Substitutions in a minibinder against superoxide dismutase

The target was a eukaryotic superoxide dismutase: MFSFGPRFSVQTVLCLSVLGMVQGLSLPSTVGPEGALSDPTGAVSSSTDTPSETMAMASFTGSGITAHFQFSYNPTSSTSRVNVVVTGLKDGFNNPYHIHTYSSAKYGSCTSTGPHFNPTNATAEHCDPANPTLCEVGDLSGKHGNLESRANEFRTTYEDSSLKLSQTMDGILYRSIVIHGPNKTRLACGTIVPSWSSSDDKNVDEV

The starting design was a 66-residue minibinder: MTLEQEKEELDLQYQAKAYKVERLKERLKGASEEEKEKIKERIKKLYEEKESLKEQIEEVEKKIKQ

The predicted pose of the binder on its target:
Amino acid sequence: MFSFGPRFSVQTVLCLSVLGMVQGLSLPSTVGPEGALSDPTGAVSSSTDTPSETMAMASFTGSGITAHFQFSYNPTSSTSRVNVVVTGLKDGFNNPYHIHTYSSAKYGSCTSTGPHFNPTNATAEHCDPANPTLCEVGDLSGKHGNLESRANEFRTTYEDSSLKLSQTMDGILYRSIVIHGPNKTRLACGTIVPSWSSSDDKNVDEV
Amino acid sequence: MTLEQEKEELDLQYQAKAYKVERLKERLKGASEEEKEKIKERIKKLYEEKESLKEQIEEVEKKIKQ
């Protein structure tokens, strides 16, 4: 069996930051989190925290739905901005959506995504958008509203301070987003991945 | 660590390797012939590791269902 030696950052720190270039674009991942890849100054002060990505995304289709989620971390405000674009929602139902614990990739099916991502063990019934710390971390619709379609497209943007863009037990990378229908059916799901990461691309040569 | 936590940690590792495999497949499309061989070797190693993690996840899932 091949021993894949993890780059220092992948296993210890998990998070990767990359701008744009899938084809071999890679910034060296150091042991620590870098915060920002090309940030001329901010990341310097912090290689900082647990490794994290500054950007992540989930893009997926299912049940006639097309969904795009973009996450960007702002270290100044310590929040993640979430940009949501969804088409194909059916009239007559406001769709809840959540981050679920496991990825969507295992069987091309949303059943393997598991329970809501809830690292703080919050009580779902206590969720209050005026006090989102009472909500499950993954309860995006409880904190920010359901997906609605009165036309062909739904768009929203919000800030969420509980979303950590890291591959950790309290981070959201490699977990799933699930859009629900009636009776909690799982209509569409996709995995949250780094949208740019130098450490992922750097490991091409090492493994 | 509970069995659910063990499964969760294994799943995160699996998904990270699966993602790297897909990124490397994309790099093959633009790679030189010399780089292609290196990338293919890397994909093979990652795929084997990913499949080993899949087996470990399945074993933990069996224990959870017990």

The binder's first helix lay across the site. Its early turns met the target's loop residues T101, Y102, S103 and M169, its middle covered strand residues Y174, R175, V193 and P194, and its far end reached D201 and V204 in a target helix. All structures and binding effects described here were computed, and none was measured. Each mutant was built from the current lead, initially the starting design, and compared with it.

The first mutant was E8->Q/L12->M. Binder E8 had rested against target T101, Y102 and M169 and formed a salt bridge with R175, while L12 had touched Y174 and R175. The predicted effect was positive, and this became the current lead. In a shifted pose, Q8 kept the same neighbors and hydrogen-bonded to R175, M12 reached Q167, T168 and Y174, and binder E9 met M169. Flexible methionine may have fitted the surface better than branched leucine, though either substitution could have supplied the gain.

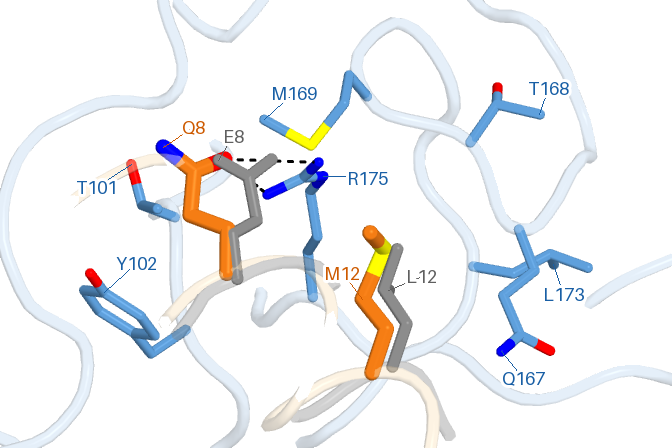
E8->Q/L12->M near target T101, Y102, Q167, T168, M169 and R175, with old side chains gray, new ones orange and target residues blue. The close-ups each come from a single predicted structure, whose polar contacts are dashed; the text counts only contacts that most of the models share.

Next came D11->E, at a binder aspartate that leaned on target Y102 and hydrogen-bonded to the backbone of S103. The mutant ranked far worse, and no reliable binding arrangement emerged. Both side chains carry the same charge, so the likely cause was length: an extra methylene would displace the carboxylate from its backbone partner.

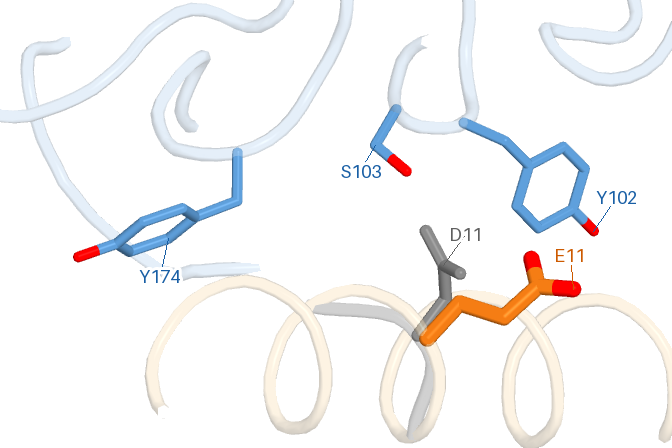
D11->E laid onto the lead's pose, beside target Y102, S103 and Y174.

Q8->R/R27->Q changed both ends of the binder's first helix. Q8 had sat among target T101, Y102, M169 and R175, and R27 had touched D201 and K202, with a hydrogen bond to the D201 backbone. The predicted effect was strongly negative. The binder could not be placed with confidence. Arginine at position 8 may have been crowded and repelled by target R175, but the loss of R27 could also have mattered.

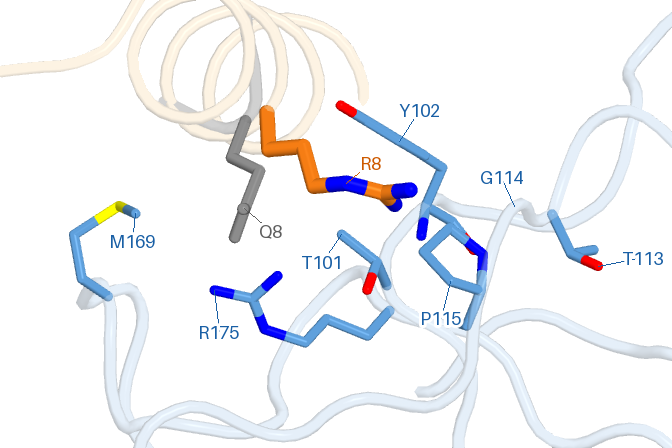
Q8->R laid onto the lead's pose, near target T101, Y102, M169 and R175.

Y14->I replaced a binder tyrosine that made no consistent contact with the target. This mutant ranked far worse. I14 found no partner either, but the pose moved: binder Q5 and Q8 lost target M169 and K7 lost Y102, while M1 gained M169 and M12 gained T101 and Y102. Local contacts did not explain this, although a beta-branched side chain may have subtly altered the helix.

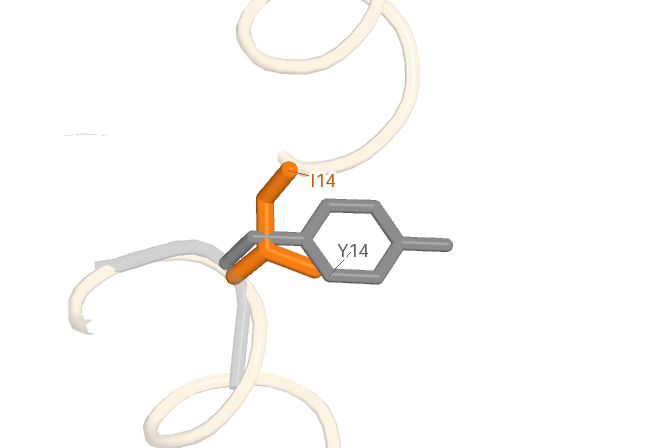
Y14->I with the old binder laid onto the new pose and no target residue close enough to draw.

In M12->Q/R27->W, the binder gave up a methionine touching target Q167, T168 and Y174, and the arginine beside D201 and K202. The predicted effect was negative. With the pose shifted, Q12 touched Q167 and hydrogen-bonded to the backbone of T168 and L173, but left Y174. W27 settled against V204. The new hydrogen bonds perhaps did not repay the lost nonpolar cover of Y174, or the loss of arginine near an acidic residue.

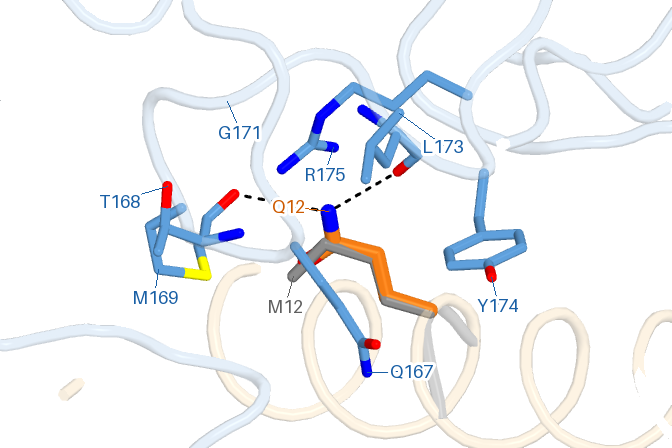
M12->Q with the old binder laid onto the new pose, near target Q167, T168, L173 and Y174.

Q8->W/L24->K altered the binder glutamine that hydrogen-bonded to target R175, along with a leucine that had no lasting contact in the current lead. It ranked far worse and yielded no trustworthy pose. Tryptophan was plausibly too bulky for the space between T101, Y102 and M169, though a contribution from K24 could not be excluded.

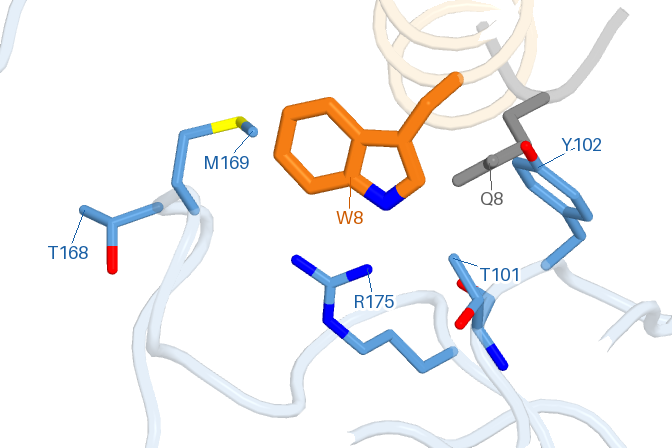
Q8->W among target T101, Y102, T168, M169 and R175.

E4->D/D11->M involved binder residues that both met target Y102. E4 had hydrogen-bonded to it, and D11 had lain against it while bonding to the S103 backbone. The predicted effect was strongly negative, with the binder's placement left uncertain. Methionine cannot reproduce aspartate's hydrogen bonding, and the shorter D4 may have fallen short of Y102.

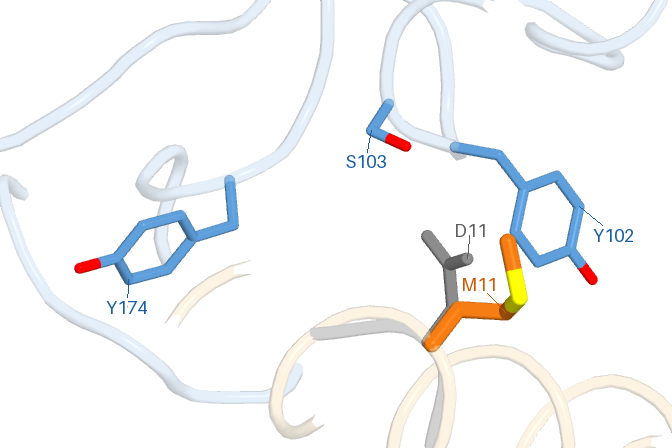
D11->M laid onto the lead's pose, beside target Y102, S103 and Y174.

D11->E was then combined with Q15->R. Binder D11 had engaged target Y102 and S103, while Q15 had hydrogen-bonded to S103 and touched Y174. The pair ranked worse. The binder adopted a different pose, with E11 hydrogen-bonded to Y102, and R15 against Y102 and bonded to the S112 backbone. Neither position held S103 any longer, suggesting that the longer side chains did not fit the original arrangement.

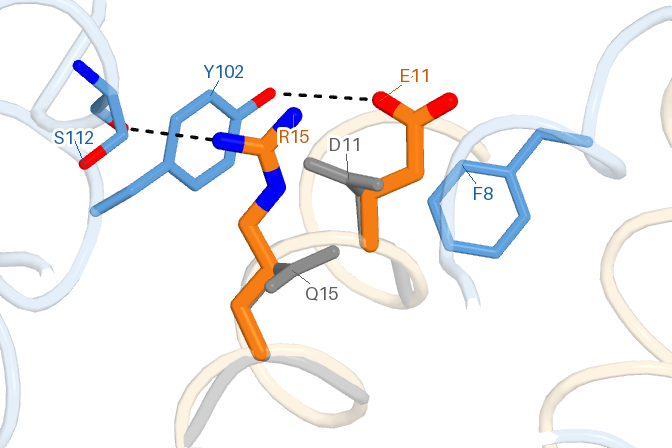
D11->E/Q15->R with the old binder laid onto the new pose, near target F8, Y102 and S112.

K7->S/M12->L shortened a binder lysine that lay along target Y102 and restored leucine where methionine had touched Q167, T168 and Y174. The predicted effect was large and negative. In the shifted pose, S7 had no regular partner, and L12 kept Y174 and made a backbone hydrogen bond with Q167 but lost T168. Binder R27 gained a salt bridge with D201, and R42 traded V207 for the V204 backbone. Those gains apparently could not offset thinner coverage of Y102 and T168.

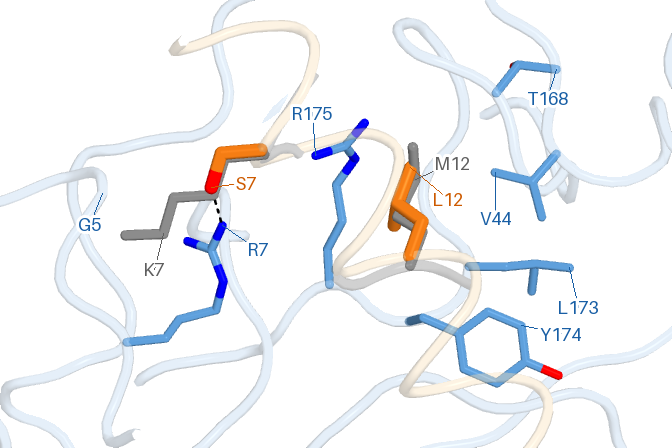
K7->S/M12->L with the old binder laid onto the new pose, near target T168, L173, Y174 and R175.

E9->I changed a binder glutamate that rested against target M169. The mutant ranked better and became the current lead. I9 touched the same methionine, while the pose shifted and binder R42 lost V207. The likely benefit was a better chemical match, since isoleucine offers methionine a nonpolar surface without bringing along a charge that prefers water.

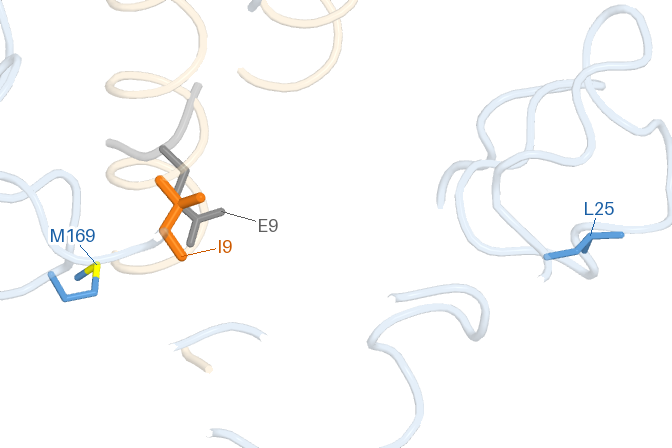
E9->I beside target L25 and M169.

The next mutant was D11->E/Y19->S. Binder D11 now hydrogen-bonded to both the side chain and backbone of target S103. Y19 covered Y174, V193 and P194 and bonded to the P194 backbone. The predicted effect was strongly negative, and no dependable complex was obtained. Serine could hardly replace the ring's broad surface, but D11->E had been damaging alone, so the cost of losing Y19 remained unknown.

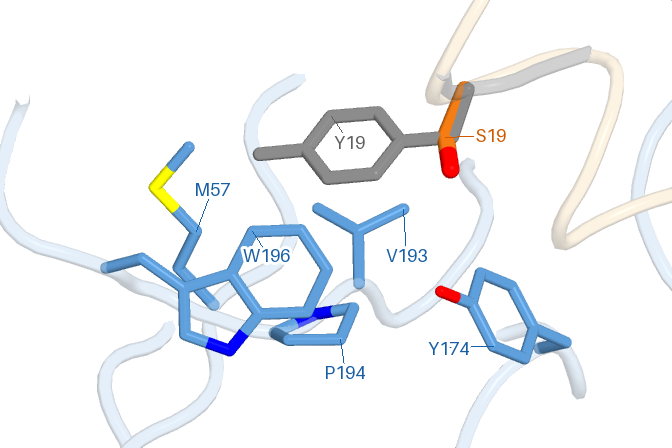
Y19->S laid onto the lead's pose, near target Y174, V193, P194 and W196.

Q56->W lay in the binder's second helix, where the glutamine had no persistent target contact. It ranked worse. The pose shifted and W56 touched target L27, outside the main site. That contact may have competed with the original fit, but the reason was unclear.

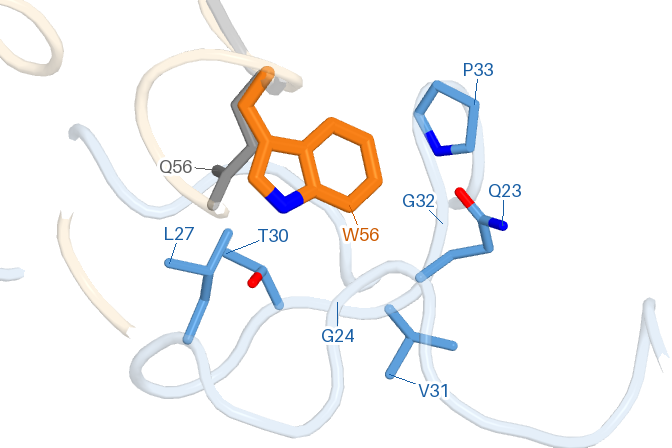
Q56->W with the old binder laid onto the new pose, near target Q23, G24, L27 and T30.

Q15->A/L24->N replaced the binder glutamine that touched target S103 and Y174, and the leucine that lacked a regular partner. The predicted effect was positive, making this the current lead. A15 kept Y174 but gave up S103, and N24 hydrogen-bonded to D205. As the pose shifted, binder Y14 gained A105 and K106, R27 formed a salt bridge with D201, and I39 lost V204. Alanine may have let the helix settle closer, and asparagine suited its acidic neighbor, but their contributions were not separated.

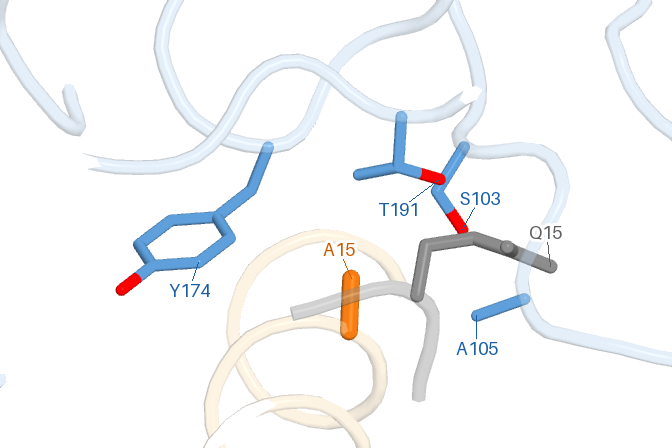
Q15->A near target S103, A105, Y174 and T191.

R42->T removed an arginine in the binder's second helix that formed a salt bridge with target D205. The predicted effect was neutral, and the current lead was kept. T42 did not engage the target, and the shifted pose also lost the bridge from binder R27 to D201. These ion pairs probably added little, as often happens where water competes for the charges.

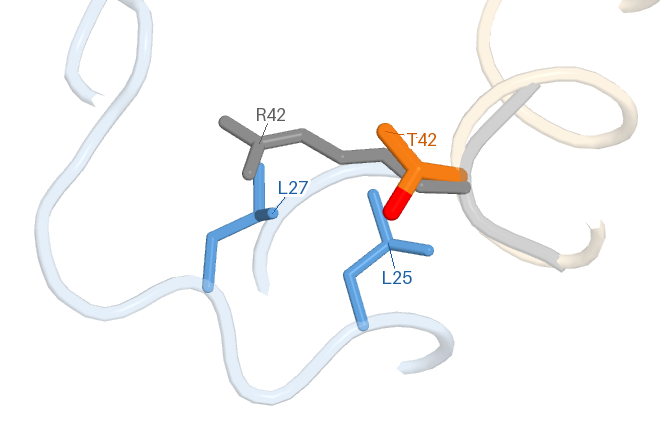
R42->T with the old binder laid onto the new pose, near target L25 and L27.

In Q8->Y/A16->L, the old binder glutamine had contacted target T101, Y102, M169 and R175, and the alanine had touched Y174. The mutant ranked far worse. Y8 still met Y102, M169 and R175, but lost T101 and the hydrogen bond, while L16 stayed against Y174. The pose shifted, parting binder M12 from T168 and Y19 from P194. Added bulk at either position may have pried the helix away.

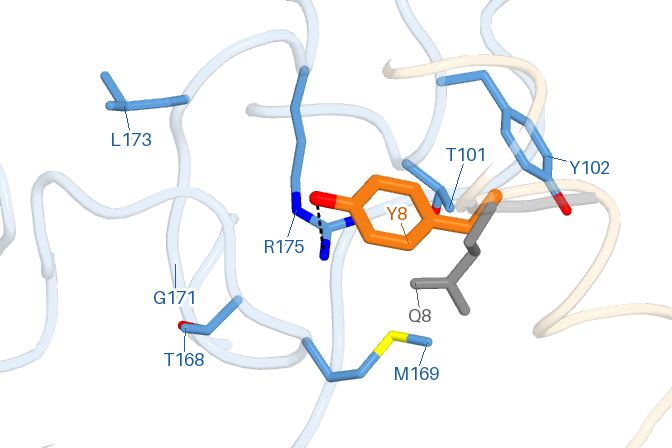
Q8->Y with the old binder laid onto the new pose, near target T101, Y102, M169 and R175.

K17->R exchanged a binder lysine that did not consistently reach the target. The ranking was essentially unchanged, so the current lead stayed. The pose moved, but R17 also remained without a partner, as might be expected of a charge-preserving swap outside the interface.

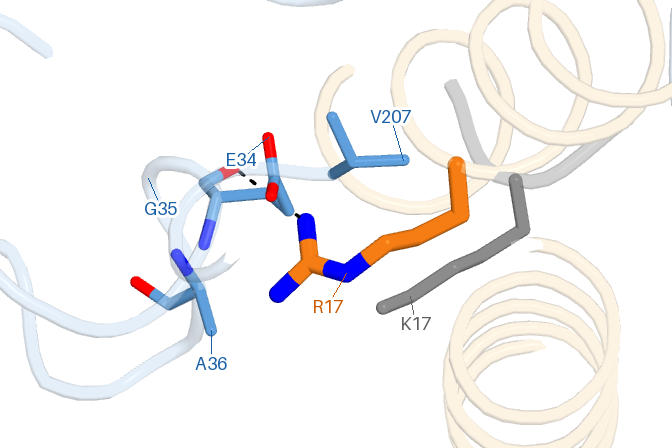
K17->R with target E34, G35, A36 and V207.

The best design overall carried E8->Q/E9->I/L12->M/Q15->A/L24->N. It ranked far better than the start, and its interface was predicted with confidence.

Its sequence was: MTLEQEKQILDMQYAAKAYKVERNKERLKGASEEEKEKIKERIKKLYEEKESLKEQIEEVEKKIKQ

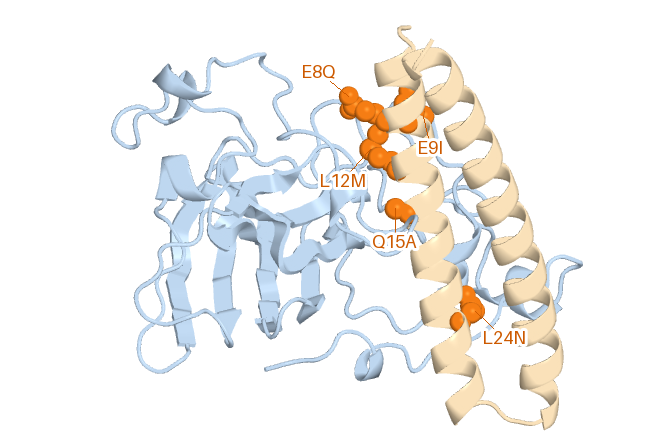
The final complex, with the target pale blue, the binder pale orange and side chains that differ from the start as orange spheres.

Against this target, the predictions favored a closely fitted helix. The clearest preferences were a short carboxylate at binder position 11, facing target Y102 and S103, and a nonpolar residue at 9, against M169. Evidence from paired substitutions also favored glutamine at 8 beside R175, methionine at 12 across Q167, T168 and Y174, small residues at 15 and 16 over Y174, and asparagine at 24 near D205. Binder E4 and K7 at Y102, and Y19 over Y174, V193 and P194, were worth retaining, though none was tested alone.

The predictions argued against lengthening D11, placing large or positive side chains at 8 or 15, replacing Y14 with isoleucine, and adding tryptophan at 56. Binder positions 17 and 42 tolerated the changes tried. Matching side-chain size and polarity around target Y102, M169 and Y174 appeared to matter more for predicted binding than salt bridges to D201 and D205.